# Interface substitutions in a nanobody designed against holo-[acyl-carrier-protein] synthase

The starting design was a 122-residue nanobody (VHH) that set all three of its complementarity-determining regions (CDRs) against a largely helical surface of holo-[acyl-carrier-protein] synthase from Chlamydiota. All structures and binding outcomes described here were computed, not measured.

Target sequence: MIRGLGIDIIEVARINKVLEGENGRSFLERVFTSTESDYCRRHRSSAKHFAGRWAAKEAIAKALGTGLREEINWTDIEILNDDQGKPYVILSGRLNQKFENPNIMISISHCDTHASAVAIWTT

Starting design: EVQLVESGGGLVQPGGSLTLSCAASGFTVGDYQMAWYRQAPGKKRELVAGISLLGTTKYMDSVKGRFTISRDNAKNSVYLQMNSLRAEDTAVYYCARIKPNSMGFSQGADSWGQGTLVTVSS

Modelled complex:
């Protein structure tokens, strides 16, 4: 049963602009875990991968959010990759308790200019 | 000390336009998500518009297409351009700073201005 659905799209250039600015390090530390940042930086086009994770976190928050005006922090949601490179979601203990261990499925896509993600909350 | 000072409110006729300004001090607006809220007499404070760390924007449905939030990091300021104003837009408008770790605008405000009154009346 689908409990929620979220989608988000973001321009990669917005990520690049922040990363190139004086506040790039602070931005990365606030939005991404060190594991996420390390993964994204292994790629030549790291900004696309950061953009994809931003979009995924936004999509997940949207999927969880209707009827729930809870504060969700950026690092309550961690996007990792399995051995095949497929993205999957780790939620903080707080979110898992709140939503009763939700099953979240995601898909992330990007091109040179945009990244998008979809999130489905299932039972 | 974190301060947010709104200005630009006033009396305007229906269909008119108004620009609200929010001057920030004690922090850099580019490091935070920022939002405008409003509170009409007898109603709860509601989110009007928000601008994310990446500059993406969100609007309540009733103001989409009429209001525009923007941020000027060089002036350390946030703006709300309000066009096609209606009587129901009458409210005190508040600038808000969102907690740095929060994803949401509605639940994350940690600092507020004192507000500026907008009255839309003939």
């Amino acid at each position: 049963m689908i409990r929620g659905l979220g989608i988000d799209i973001i321009e990669v250039a917005r990520i690049n602009k922040v990363l190139e600015g004086e506040n790039g390090r602070s931005f990365l530390e606030r939005v991404f875990t060190s594991t996420e940042s390390d993964y994204c930086r292994r790629h030549r086009s790291s900004a696309k991968h950061f953009a994809g994770r931003w979009a995924a976190k936004e999509a997940i928050a949207k999927a969880l959010g209707t009827g729930l005006r809870e504060e969700i922090n950026w690092t309550d949601i961690e996007i990792l990759n399995d051995d095949q490179g497929k993205p999957y979601v780790i939620l903080s203990g707080r979110l898992n308790q709140k939503f009763e261990n939700p099953n979240i499925m995601i898909s992330i896509s990007h091109c040179d200019t945009h990244a998008s993600a979809v999130a489905i909350w299932t039972t | 000390e974190v301060q947010l000072v709104e200005s630009g409110g006033g009396l305007v006729q229906p269909g008119g336009s108004l620009t609200l300004s929010c001057a920030a001090s004690g922090f850099t607006v580019g490091d935070y998500q920022m939002a405008w809220y409003r509170q009409a007499p007898g109603k709860k404070r509601e989110l009007v518009a928000g601008i994310s760390l990446l500059g993406t924007t969100k609007y309540m449905d009733s103001v989409k297409g009429r209001f525009t939030i923007s941020r000027d990091n060089a002036k350390n300021s946030v703006y709300l351009q309000m066009n096609s104003l209606r009587a129901e837009d009458t409210a005190v408008y508040y600038c808000a700073r969102i907690k740095p770790n929060s994803m949401g605008f509605s639940q994350g405000a940690d600092s507020w201005g004192q507000g500026t009154l907008v009255t839309v009346s003939s």

Residues are numbered sequentially along each chain, not by an antibody scheme. In CDR1, Asp31 hydrogen-bonded to target Asn23 and Arg30. In CDR2, Leu54 sat in a mostly hydrophobic pocket formed by target Ile10, Arg14, Ile15, Val18, Phe27 and Trp54. In CDR3, Lys99 formed a salt bridge with target Glu71, while Asn101 and Met103 paired their backbones with those of target Trp74 and Ile72. Each mutant was made from, and compared with, the best design up to that point, called the working design.

## p.Leu54Tyr

The p.Leu54Tyr mutant was predicted to be a far worse binder and was dropped. Leucine had occupied the pocket and made a backbone hydrogen bond to target Arg14, whereas with tyrosine the nanobody could not be placed reliably. The larger, hydroxyl-bearing ring may not have fitted.

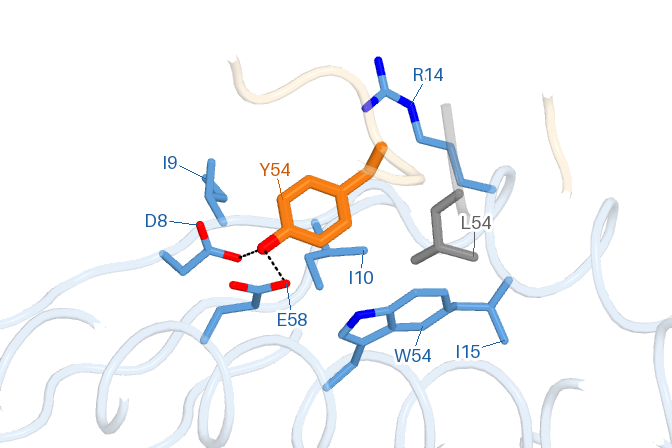
Binder p.Leu54Tyr near target Ile10, Arg14, Ile15 and Trp54, with the old side chain gray, the new one orange and target residues blue. The close-ups each come from a single predicted structure, whose polar contacts are dashed; the text counts only contacts that most of the models share.

## p.Ser106Glu

In CDR3, p.Ser106Glu helped predicted binding and entered the working design. Serine had made no lasting contact, while glutamate rested against target Leu68. Since no salt bridge appeared, the benefit may have come from the longer side chain's reach.

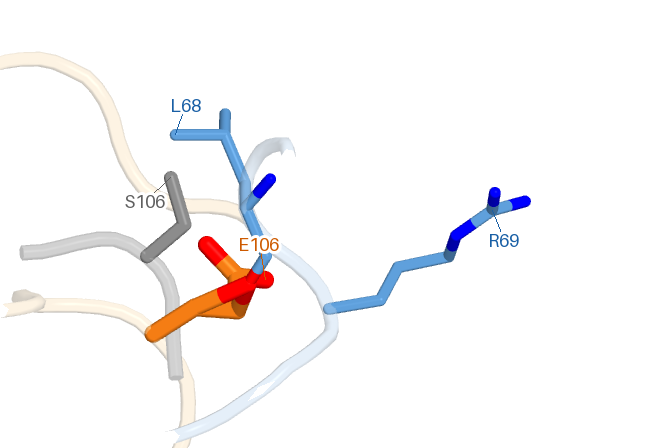
Binder p.Ser106Glu beside target Leu68 and Arg69.

## p.Gln107Arg

As modelled, the p.Gln107Arg mutant looked like a better binder than the working design and replaced it. Arginine kept the hydrogen bond that the CDR3 glutamine had made to the backbone of target Arg69, and also lay against that residue. Whether this extra packing caused the gain was uncertain.

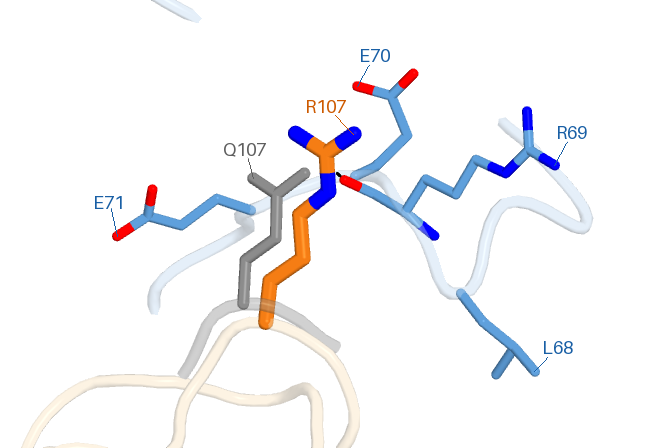
Binder p.Gln107Arg with the target loop from Leu68 to Glu71.

## p.Leu54Ile and p.Phe105Tyr

Together, p.Leu54Ile and p.Phe105Tyr raised the predicted affinity, and both were carried forward. In CDR2, isoleucine touched the same pocket residues as leucine, although position 54 no longer made its backbone hydrogen bond to target Arg14. Neither aromatic residue at CDR3 position 105 engaged the target consistently. Elsewhere, binder Asp31 gained a hydrogen bond to target Asn23 relative to the previous working design. A better fit of the β-branched side chain was plausible, but neither substitution was tested alone.

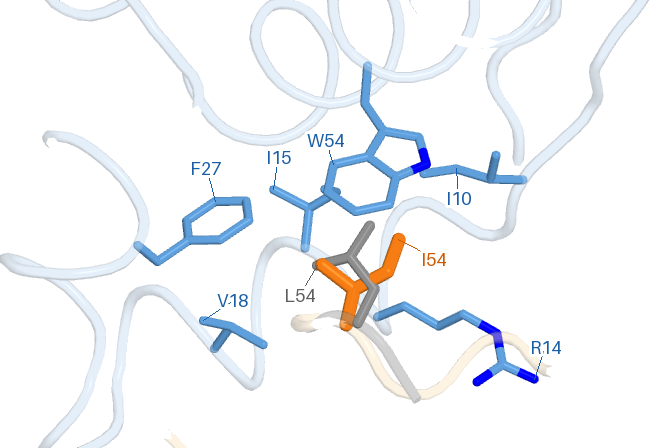
Binder p.Leu54Ile among target Ile10, Arg14, Ile15, Val18, Phe27 and Trp54.

## p.Gly104Lys

The p.Gly104Lys substitution was predicted to be about neutral and was not kept. The CDR3 glycine had grazed target Ile72, and lysine only brushed target Gly67, Glu70 and Ile72. It formed no salt bridge with the glutamate, suggesting that its charge stayed mostly in solvent.

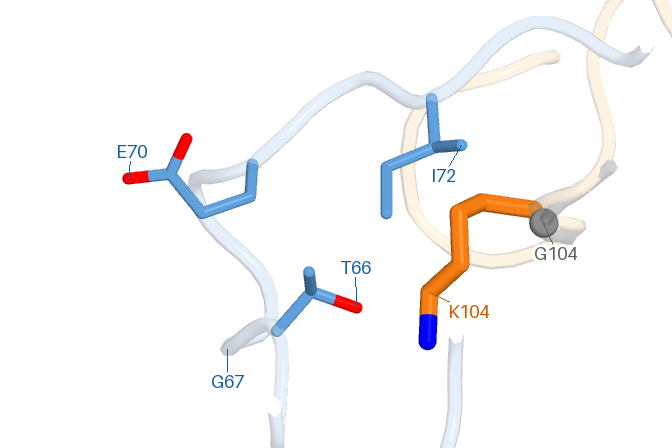
Binder p.Gly104Lys near target Thr66, Gly67, Glu70 and Ile72.

## p.Ile54Lys

Back in CDR2, p.Ile54Lys severely hurt predicted binding, so isoleucine stayed. Where isoleucine had nestled among target Ile10, Ile15, Val18 and their aromatic neighbors, lysine left the complex without a dependable arrangement. The cost of burying a positive charge there, close to target Arg14, was a likely cause.

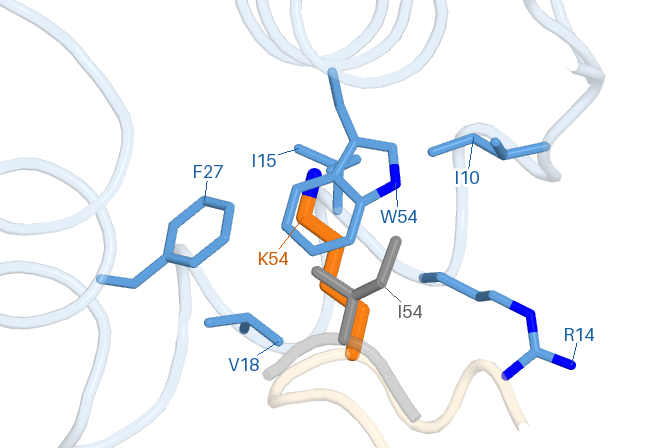
Binder p.Ile54Lys laid onto the earlier design's pose, among target Ile10, Arg14, Ile15, Val18, Phe27 and Trp54.

## p.Gly104Leu

The modelled p.Gly104Leu mutant looked neither better nor worse than the working design, which kept its glycine. Leucine turned a glancing contact with target Ile72 into real packing, while binder Tyr32 in CDR1 lost its contact with target Arg30. These effects may have offset each other, or position 104, which had also accepted lysine, may have mattered little.

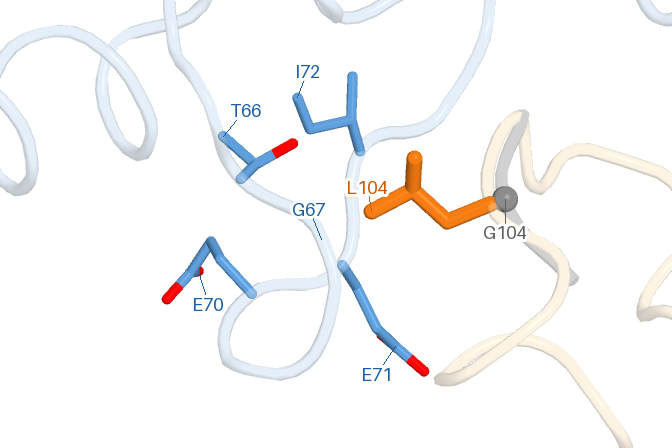
Binder p.Gly104Leu near target Gly67, Glu70, Glu71 and Ile72.

## p.Ile54Thr

The p.Ile54Thr substitution sharply lowered the expected affinity and was discarded. Isoleucine's pocket contacts gave way to an uncertain placement of the nanobody. Threonine is also β-branched, but smaller and polar, so branching alone appeared insufficient. Taken with tyrosine and lysine, it pointed to a pocket suited to a medium-sized aliphatic side chain.

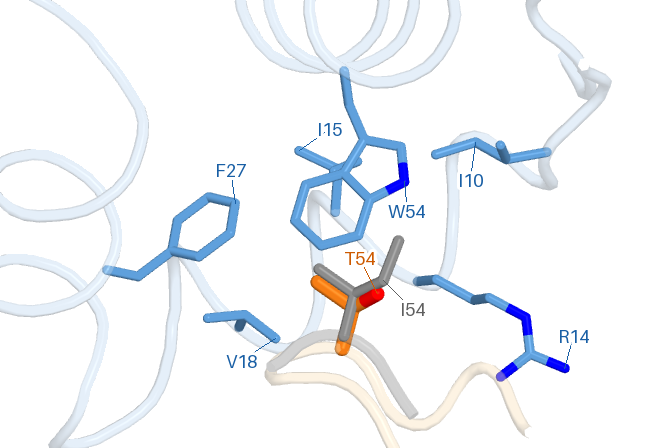
Binder p.Ile54Thr superimposed on the earlier design's pose, with target Ile10, Ile15, Val18, Phe27 and Trp54.

## p.Arg107Asn

The p.Arg107Asn mutant was computed to bind about as well as the working design, and arginine was retained. Asparagine gave up both the hydrogen bond and the packing with target Arg69, and the salt bridge from binder Lys99 to target Glu71 also disappeared. The contacts did not explain why these losses cost so little.

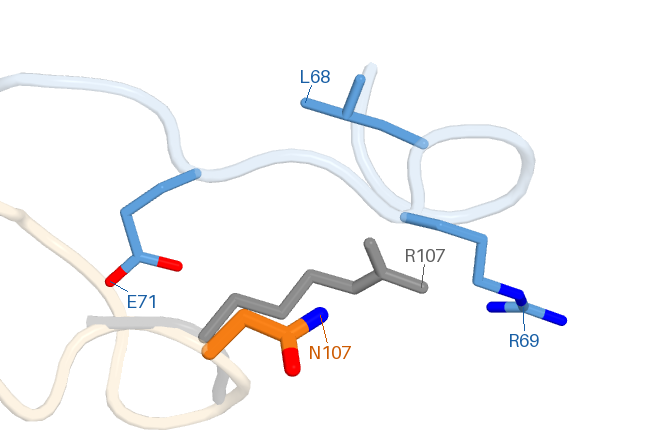
Binder p.Arg107Asn beside target Leu68, Arg69 and Glu71.

## p.Met103Gly

In the middle of CDR3, p.Met103Gly greatly weakened predicted binding and was rejected. Methionine had lain between Lys57, Glu58 and Ala61 of a target helix and the target segment from Ile72 to Trp74. With glycine, no credible binding geometry emerged. Removing the side chain probably emptied this site, and may also have loosened the backbone that paired with target Ile72.

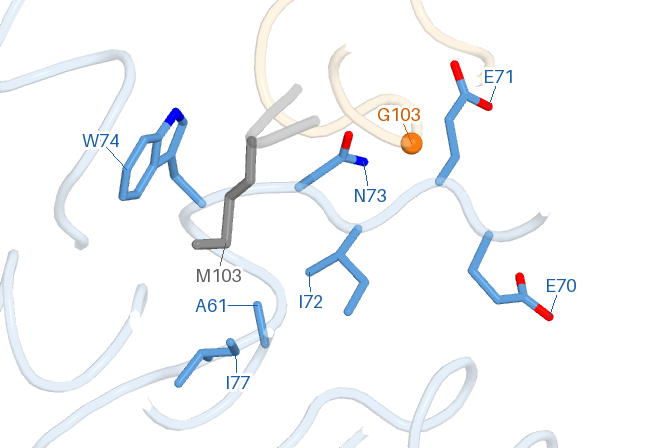
Binder p.Met103Gly laid onto the earlier design's pose, near target Ala61, Ile72, Asn73 and Trp74.

## p.Glu106Phe and p.Arg107His

The mutant combining p.Glu106Phe and p.Arg107His looked like a far worse binder in the prediction and was set aside. Phenylalanine lost glutamate's contact with target Leu68, and histidine lay against target Glu70 instead of Arg69. Binder Tyr105 gained a hydrogen bond to target Glu58 and packing against target Arg69, but binder Tyr32, Ser52 and Lys99 lost their respective contacts with target Arg30, Trp54 and Glu71. Changes across all three CDRs suggested a shift in seating that could not be assigned to either substitution alone.

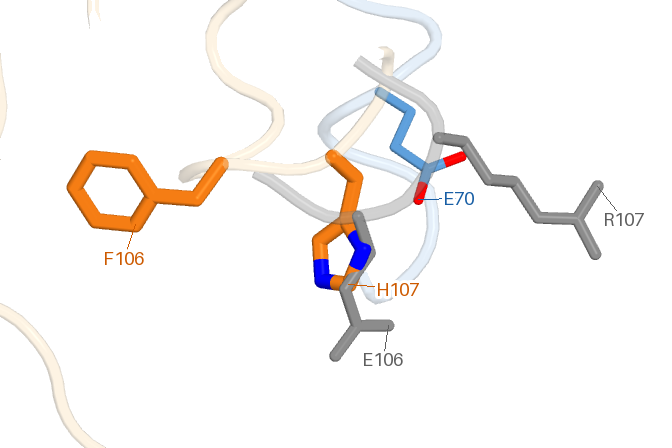
Binder p.Glu106Phe and p.Arg107His near target Glu70, with the old binder laid onto the new pose.

## p.Ser52Lys

The p.Ser52Lys substitution left the nanobody with much lower predicted affinity and was not adopted. Like the CDR2 serine, lysine touched target Trp54, and it added a salt bridge to target Glu58. However, binder Ile54 lost its packing against target Arg14, as did binder Tyr32 against target Arg30. The longer side chain may have displaced the loops at a cost the salt bridge could not repay.

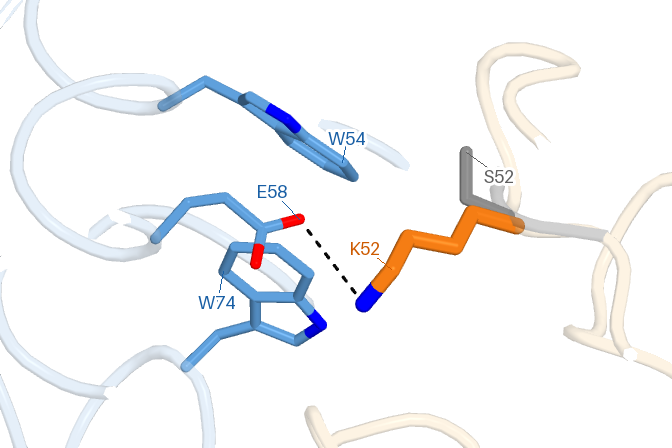
Binder p.Ser52Lys with target Trp54, Glu58 and Trp74.

## p.Gln33Leu and p.Asn101Tyr

Pairing p.Gln33Leu with p.Asn101Tyr gave a far worse predicted binder, and neither was kept. In CDR1, leucine lost glutamine's faint contacts with target Trp54 and Trp74. In CDR3, tyrosine preserved the packing against target Asn73 and the backbone pairing with target Trp74, but lacked asparagine's hydrogen bond to target Thr75. That bond may have mattered, although the two effects could not be separated.

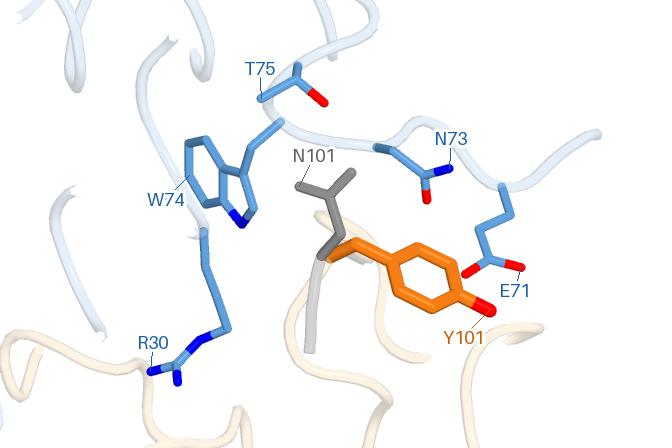
Binder p.Asn101Tyr near target Arg30, Asn73, Trp74 and Thr75.

## p.Gln33Val and p.Glu106Met

Introduced together, p.Gln33Val and p.Glu106Met hurt modelled binding badly, leaving the working design unchanged. Valine lost the light contacts of binder Gln33, while methionine reached target Arg69 as well as Leu68. Binder Tyr105 and framework Leu47 met target Leu68, and binder Lys58 formed a salt bridge with target Glu58. Meanwhile, binder Met103 parted from target Ala61, and binder Tyr32 from target Arg30. The new contacts may have reflected a less favorable orientation, caused by either substitution or both.

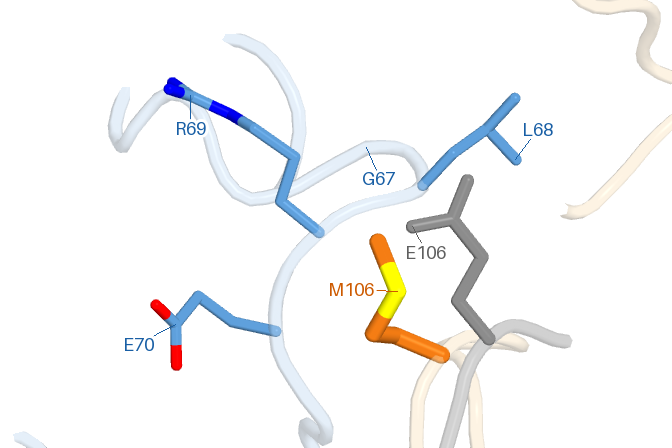
Binder p.Glu106Met with the target loop from Gly67 to Glu70.

## p.Arg107Asp

In the prediction, the p.Arg107Asp mutant looked about equal to the working design, which stayed in place. Arginine's hydrogen bond and packing with target Arg69 were reduced to marginal contacts with target Arg69 and Glu70. Tolerance of both aspartate and asparagine implied that position 107 did not need a positive charge, and left arginine's earlier advantage over glutamine unexplained.

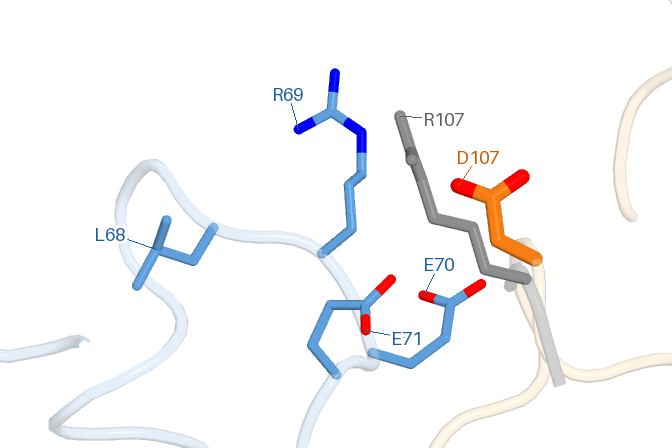
Binder p.Arg107Asp beside target Leu68, Arg69, Glu70 and Glu71.

## p.Asn101Tyr and p.Met103Tyr

The combination of p.Asn101Tyr and p.Met103Tyr steeply reduced the computed affinity and was dropped. The original residues had held CDR3 along target Ile72 to Thr75, whereas the mutant had no well-defined position on the target. Two bulky rings may have obstructed the backbone pairing, but their individual costs were unknown.

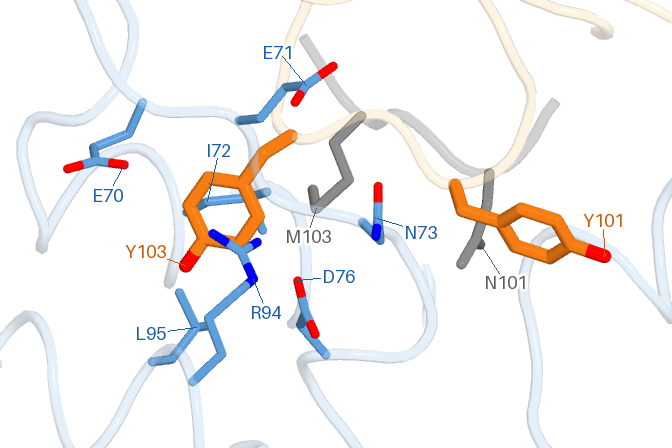
Binder p.Asn101Tyr and p.Met103Tyr laid onto the earlier design's pose, near target Glu70, Glu71, Ile72 and Asn73.

## p.Ser52Tyr

The p.Ser52Tyr mutant was predicted to bind far worse, so serine remained. Tyrosine kept the contact with target Trp54, reached target Trp74 and hydrogen-bonded to target Glu58, while binder Arg107 added packing against target Glu70 and Glu71. Yet binder Ile54 and Tyr32 lost their respective contacts with target Arg14 and Arg30, just as with lysine. The repeated pattern suggested that bulk at position 52 disturbed the seating of CDR1 and CDR2.

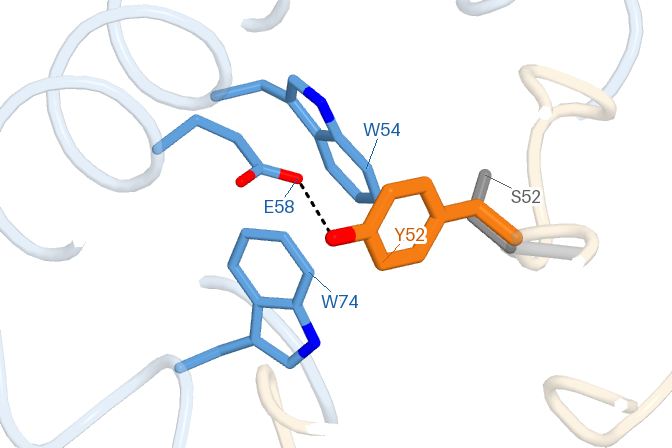
Binder p.Ser52Tyr with target Trp54, Glu58 and Trp74.

## p.Asp31Glu

In CDR1, p.Asp31Glu made little difference to predicted binding and was not carried forward. Aspartate's hydrogen bonds to target Asn23 and Ser26 became simple packing contacts, while the backbone hydrogen bond to target Arg30 persisted. This site appeared to accommodate either acidic side chain.

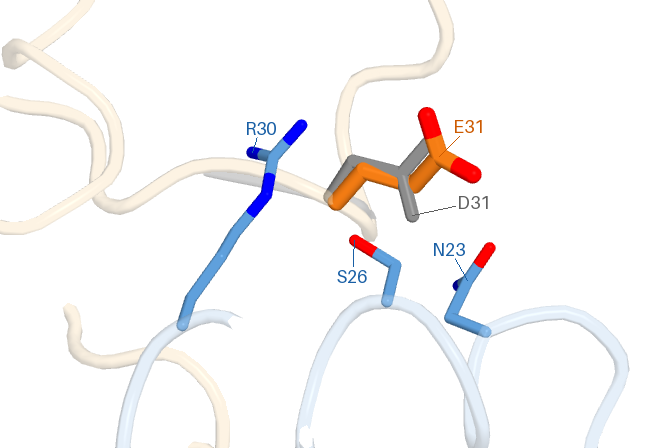
Binder p.Asp31Glu near target Asn23, Ser26 and Arg30.

## The final design

The best design carried p.Leu54Ile, p.Phe105Tyr, p.Ser106Glu and p.Gln107Arg. It was predicted to bind far better than the starting design, and its interface was modelled with confidence.

Final design: EVQLVESGGGLVQPGGSLTLSCAASGFTVGDYQMAWYRQAPGKKRELVAGISLIGTTKYMDSVKGRFTISRDNAKNSVYLQMNSLRAEDTAVYYCARIKPNSMGYERGADSWGQGTLVTVSS

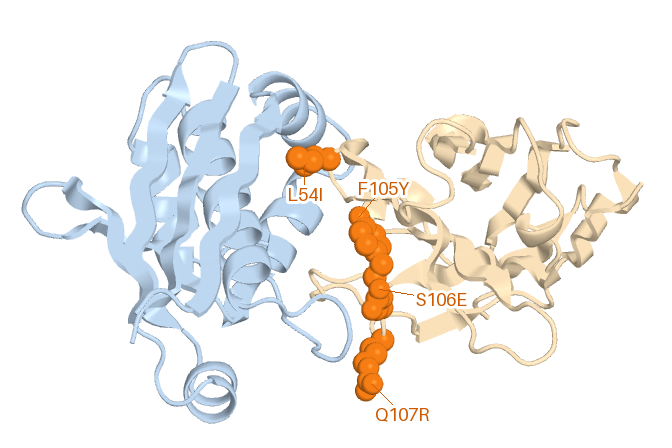
The final complex, with the target pale blue, the binder pale orange and side chains that differ from the start as orange spheres.

## What the predictions favored against this target

The predictions favored two hydrophobic anchors on the binder. Position 54 suited isoleucine or leucine in the pocket around target Ile15 and Phe27, and methionine at position 103 filled the site between target Ala61 and Trp74. Around them, the best design kept a small serine at position 52 and paired its CDR3 backbone with target Ile72 and Trp74. Glutamate was preferred to serine at binder position 106, beside target Leu68. The case for keeping binder Gln33 and Asn101 was less direct, since they were changed only in double mutants. Binder positions 31, 104 and 107 were more permissive, accepting either acid at 31, larger side chains at 104, and arginine, asparagine or aspartate at 107.

The clearest changes to avoid in the binder were tyrosine, lysine or threonine at position 54, removal of the side chain at 103, and bulk at 52, even where that bulk added a salt bridge or hydrogen bond.